Interviewer: The target is a LysR family transcriptional regulator from Lactobacillaceae, possibly a single domain of it: MNLDQLKVFLTVSELGSFQKAAQANYVSQRAISQQMKRLEDELGVKLFIRGKNRVQLTSAGIFLKSAAKLF

The starting minibinder is: SDEEKKYEKFFKQFVKDVKKTLKELKDKGDSEKAKALKKAAKKFAEKFEKNNPGKLSEETVLKFMINALKFMAQ

The predicted pose of the binder on its target:
Amino acid sequence: MNLDQLKVFLTVSELGSFQKAAQANYVSQRAISQQMKRLEDELGVKLFIRGKNRVQLTSAGIFLKSAAKLF
Amino acid sequence: SDEEKKYEKFFKQFVKDVKKTLKELKDKGDSEKAKALKKAAKKFAEKFEKNNPGKLSEETVLKFMINALKFMAQ
């Protein structure tokens, strides 16, 4: 896990949208989604609740969001 | 959210504890500092799970805290 991954995660979490985070980072929505899935695989835990139209965080996602704000 | 604010409070206390530990160990080697910080992260993870049952496993919290320590060492 590195600082760039945390910044992208925080952007997705605060904007509530993979599409908006993709626009802010000048990449495709697919690239953001793949980057977030890679982060989840590295941590061994789901950060986002899947199958929803809106971005929703798991408890692990909320914890990571809280920690990321302090960096 | 209320959950986010609760977790932030725990993390802020951990940051304070780590800074104090590093100050107390300023004349020690890197291996001794790393060992002390890992022990602090483990204690924090145990305390977090006890106070927030069913939210995050102790293992998951420990992984997050070890990664957070890398950023605090800068």

Designer: All structures and changes in binding discussed here are predictions, not measurements.

Interviewer: The first round changes the binder's F to L at position 11, T to E at 60 and F to Y at 71. What happens?

Designer: It underperforms the starting design in silico. Originally, F11 touches target A67 and L70, T60 meets V45, and F71 nestles among M1, N2, L3, L6 and the target's own F71. The variant cannot be placed reliably. Adding polar groups near greasy surfaces may hurt, but no single substitution can be blamed.

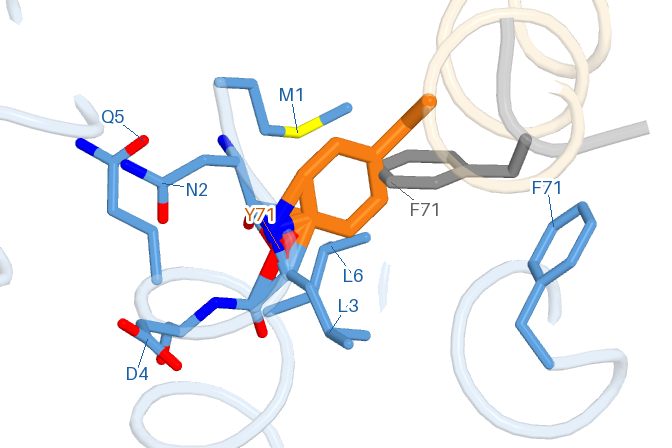
F to Y at position 71 near target M1, L3, L6 and F71, with the old side chain gray, the new orange and target residues blue. These views use one predicted model apiece and draw its polar contacts as dashes; only those that persist from model to model count as bonds in the text.

Interviewer: And T to V at position 60 alone?

Designer: That underperforms in silico. Valine looks suited to replacing threonine against target V45, yet the binder's placement becomes uncertain, and the contacts don't say why.

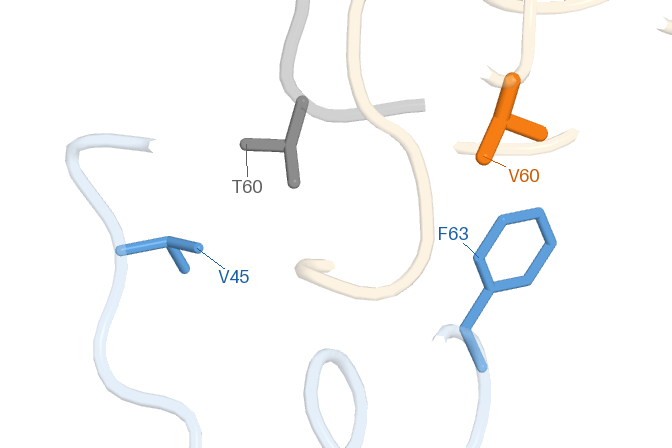
T to V at position 60 near target V45 and F63, with the variant laid onto the earlier pose.

Interviewer: What about L to I at position 56 with F to L at 71?

Designer: The pair outperforms the start in silico and is kept. In the binder's loop, I56 retains the contacts with target S59, A60 and F63. In helix 3, L71 loses target M1 but keeps N2, L3, L6 and F71, while binder M72 takes over from A68 against target F71. An aromatic ring seems unnecessary at binder position 71.

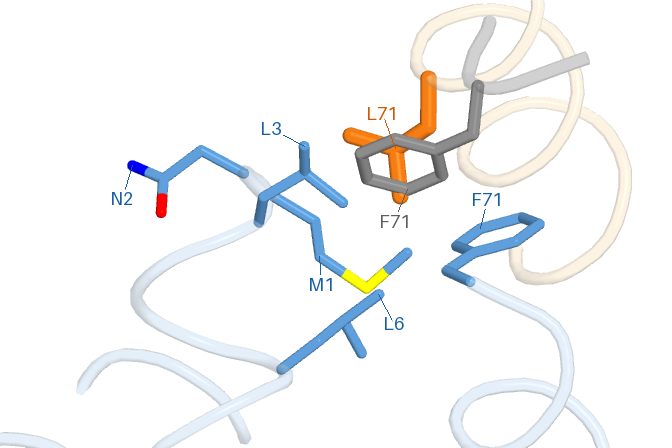
F to L at position 71 among target M1, N2, L3, L6 and F71.

Interviewer: Next come D to E at position 2, T to V at 60 and F to I at 64.

Designer: In silico, they outperform the best design so far, and all carry forward. Position 2 stays off the interface, and V60 still meets target V45. The smaller I64 keeps target L43 and F63 but gives up V45 and A60, while binder F11 and V61 gain contact with F63. Since V60 alone fared worse earlier, its effect may depend on this repacking.

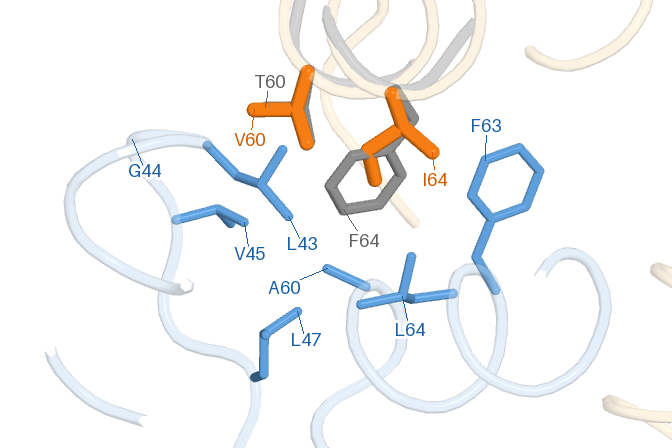
F to I at position 64 and T to V at 60, near target L43, V45, A60 and F63.

Interviewer: How about Y to D at position 7 with K to E at 19?

Designer: This underperforms badly in silico, leaving no dependable pose. Both sit in helix 1, where Y7 covers target I62 and F63 and K19 has no lasting contact. Putting a short, charged side chain by those hydrophobic residues is the likelier problem.

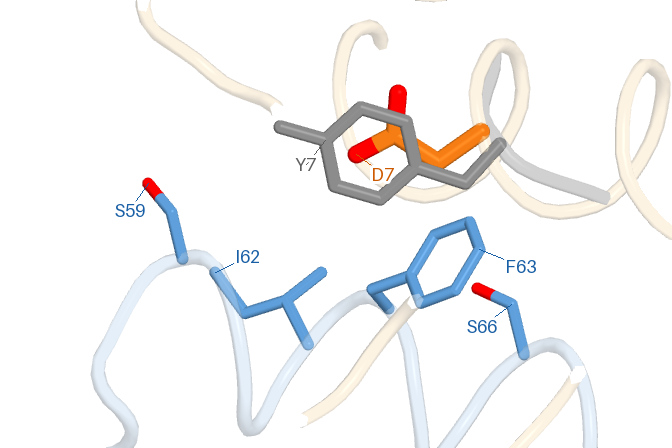
Y to D at position 7 near target I62 and F63, with the variant laid onto the earlier pose.

Interviewer: What does A to N at position 68 do?

Designer: It underperforms in silico. Like alanine, asparagine touches only target F71, so it probably brings a polar amide into greasy surroundings for no return.

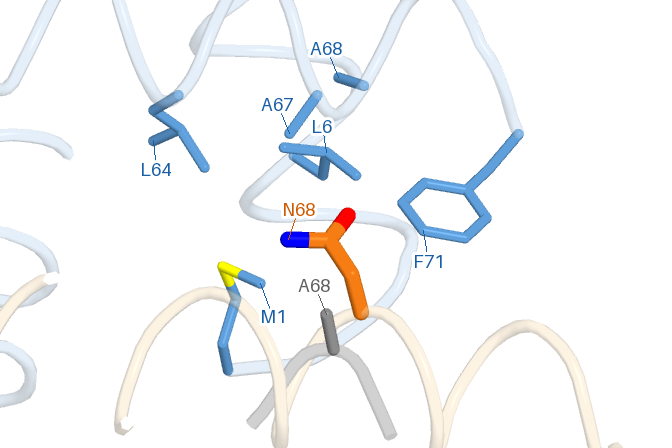
A to N at position 68 near target L6, A67 and F71.

Interviewer: And A to M at position 68?

Designer: Methionine outperforms alanine in silico and stays. It keeps target F71 and also reaches M1, L6 and A67. A long, flexible, nonpolar side chain apparently fills space that alanine leaves empty.

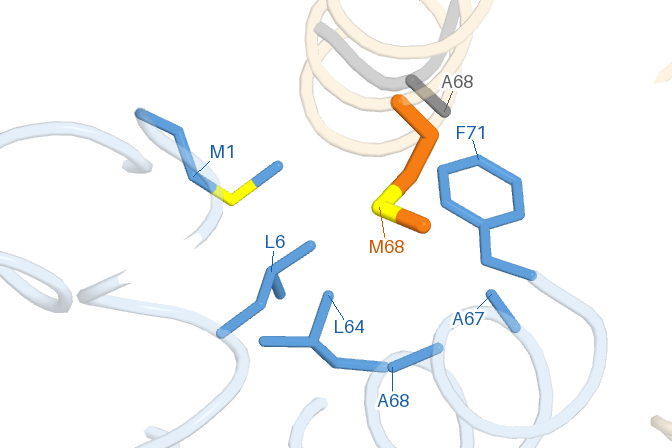
A to M at position 68 among target M1, L6, A67 and F71.

Interviewer: Now E to R at position 4, M to H at 68 and M to R at 72?

Designer: The trio underperforms by a wide margin in silico, with no trustworthy placement. Binder E4 forms salt bridges with target K65 and K69, which arginine would be expected to repel. Both methionines lie against target F71 and become more polar. Any of these could contribute.

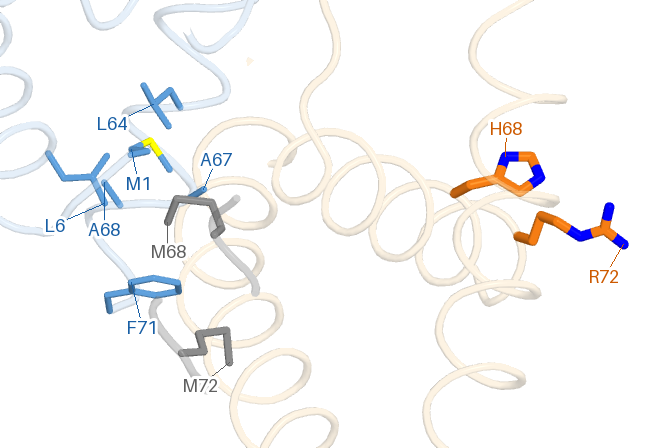
M to H at position 68 and M to R at 72 near target F71, with the variant laid onto the earlier pose.

Interviewer: What about V to P at position 60 with V to M at 61?

Designer: In silico, that underperforms heavily. P60 still touches target V45, but M61 meets S59 where valine met F63. Binder I64 gains contacts, while E3 loses target S59 and I62, and E4 no longer rests against K65. Proline may distort helix 3, or the longer methionine may shift the binder.

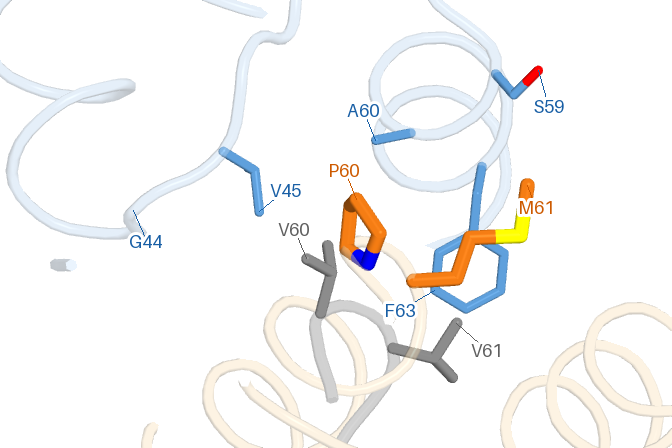
V to P at position 60 and V to M at 61, near target V45, S59 and F63.

Interviewer: Take F to H at position 48 and K to A at 55.

Designer: They underperform severely in silico. F48 reaches from helix 2 to target F63, whereas histidine makes no lasting contact. Position 55 only grazes target S59 either way. Binder Y7 also loses F63, and E3 and E4 lose polar links to target S59 and K69. I suspect the hydrophobic cluster around F63 loosens.

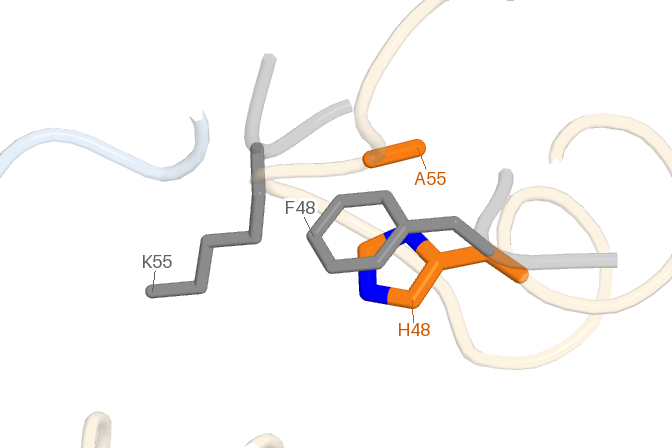
F to H at position 48 and K to A at 55, with the old binder laid onto the new pose and no target residue close enough to draw.

Interviewer: What does Y to D at position 7 do by itself?

Designer: It underperforms the best design so far in silico. Aspartate keeps target I62 but loses F63, and nearby binder E3 and E4 shed contacts too. The ring seems to matter for covering F63.

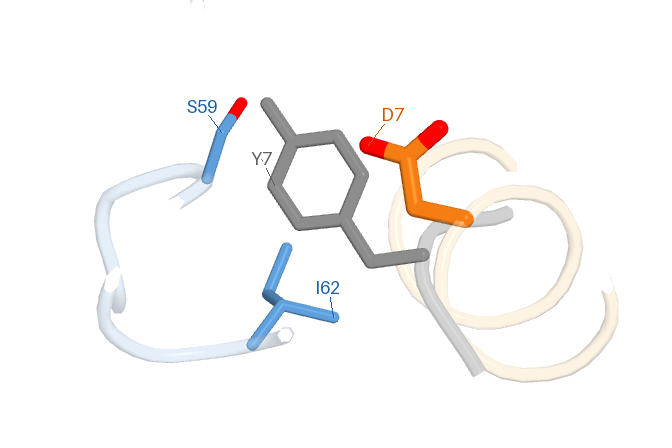
Y to D at position 7 near target S59 and I62, with the old binder laid onto the new pose.

Interviewer: And L to S at position 71?

Designer: Serine underperforms leucine in silico. Leucine here touches target M1, N2 and L3. Serine keeps L3 and hydrogen bonds to the backbone of M1, but binder M68 loses target L6. The hydrogen bond apparently cannot repay the lost nonpolar bulk.

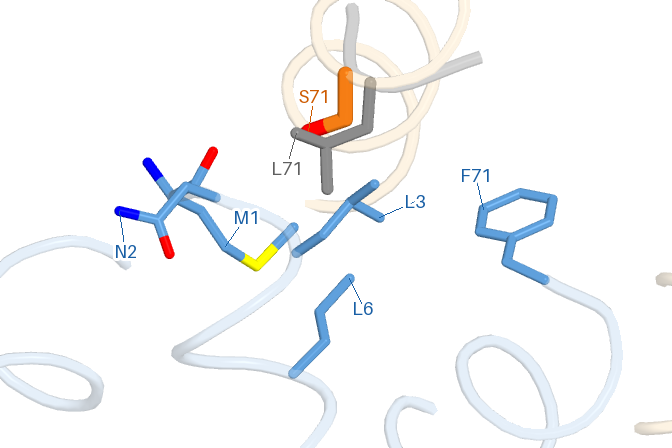
L to S at position 71 near target M1, N2, L3 and L6.

Interviewer: How do Y to F at position 7, V to T at 60 and K to Y at 63 fare?

Designer: Together they underperform in silico. F7 keeps target I62 and F63, and T60 keeps V45. Binder Y63 still touches target L43 but lacks the lysine's hydrogen bond to the E42 backbone. That loss is a possible cause, though it isn't isolated.

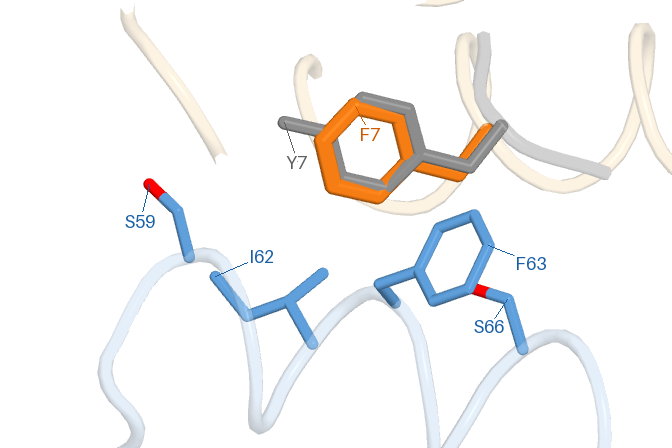
Y to F at position 7 near target I62 and F63.

Interviewer: What about D to E at position 17?

Designer: It outperforms the best design so far in silico and is kept. Neither residue has a lasting target contact. Elsewhere, binder F10 gains target F63 and L71 regains target F71, while binder K12, F44 and M68 lose contacts. Glutamate generally suits helices better than aspartate, but the contacts offer no clear explanation.

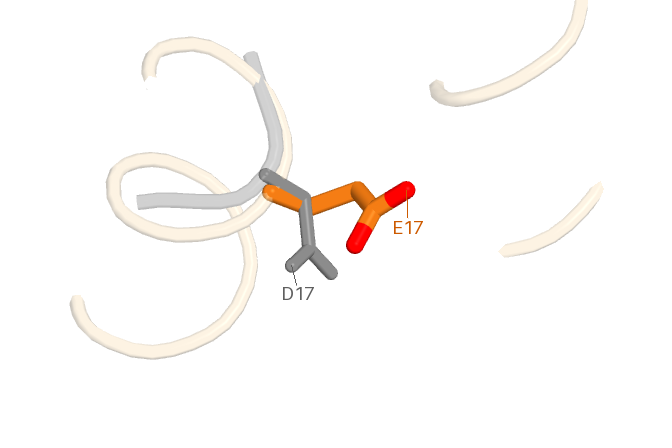
D to E at position 17, with no target residue close enough to draw.

Interviewer: Then E to K at position 4, E to Q at 8 and K to I at 63?

Designer: This set underperforms sharply in silico, and its pose is uncertain. Binder E4 pairs with target K65 and K69, and E8 with K69, while binder K63 touches target L43. Removing both acids and facing the lysines with another lysine plausibly hurts, echoing the arginine variant.

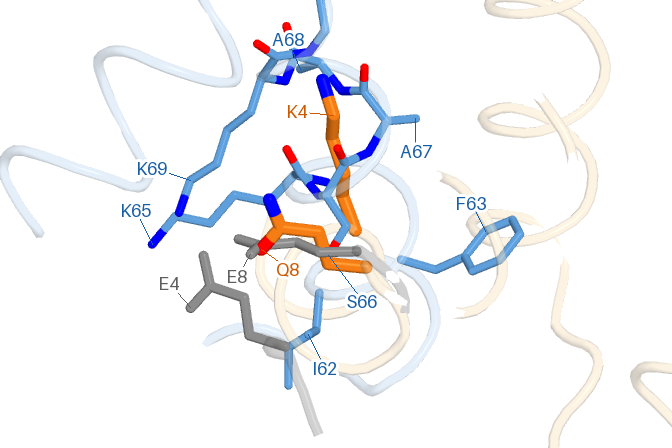
E to K at position 4 and E to Q at 8 near target K65 and K69, with the variant laid onto the earlier pose.

Interviewer: And F to L at position 11, E to V at 32 and M to L at 65?

Designer: The combination outperforms the best design so far in silico and is retained. L11 keeps target F63, S66 and A67 but loses L70, which binder K12 picks up. Position 32 stays off the interface, and 65 only brushes target F63. The credit cannot be divided, but L11 also appeared in the first round, so it is tolerable in at least this setting.

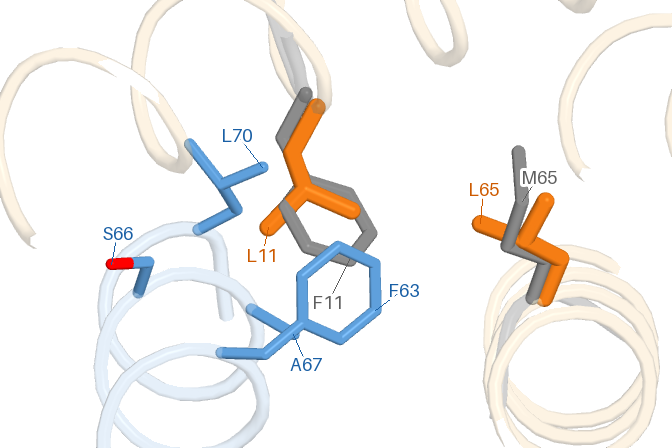
F to L at position 11 and M to L at 65, near target F63, S66, A67 and L70.

Interviewer: Which design is best overall?

Designer: That last one, which far outperforms the start in silico and has a confidently predicted interface: SEEEKKYEKFLKQFVKEVKKTLKELKDKGDSVKAKALKKAAKKFAEKFEKNNPGKISEEVVLKILINMLKLMAQ

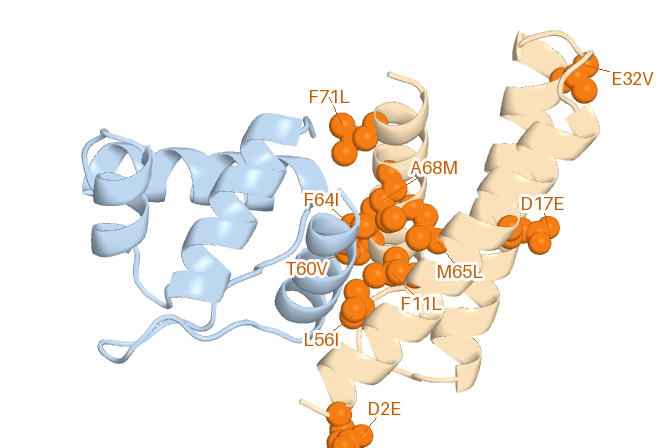
The final complex, with the target pale blue, the binder pale orange and side chains that differ from the start as orange spheres.

Interviewer: So what does this target want from a binder?

Designer: The predictions favor a hydrophobic cradle for target F63, with aromatic rings at binder positions 7, 10 and 48 and aliphatic side chains at 11, 56, 61 and 64. Around target L3, L6, A67 and F71, they favor sizeable nonpolar residues such as binder M68, L71 and M72. At the edges, they favor acids at binder positions 4 and 8 facing target K65 and K69, and perhaps lysine at 63 by target L43.

They disfavor polar replacements in either hydrophobic patch and, on evidence from combined substitutions only, positive charge at binder position 4 and proline at 60.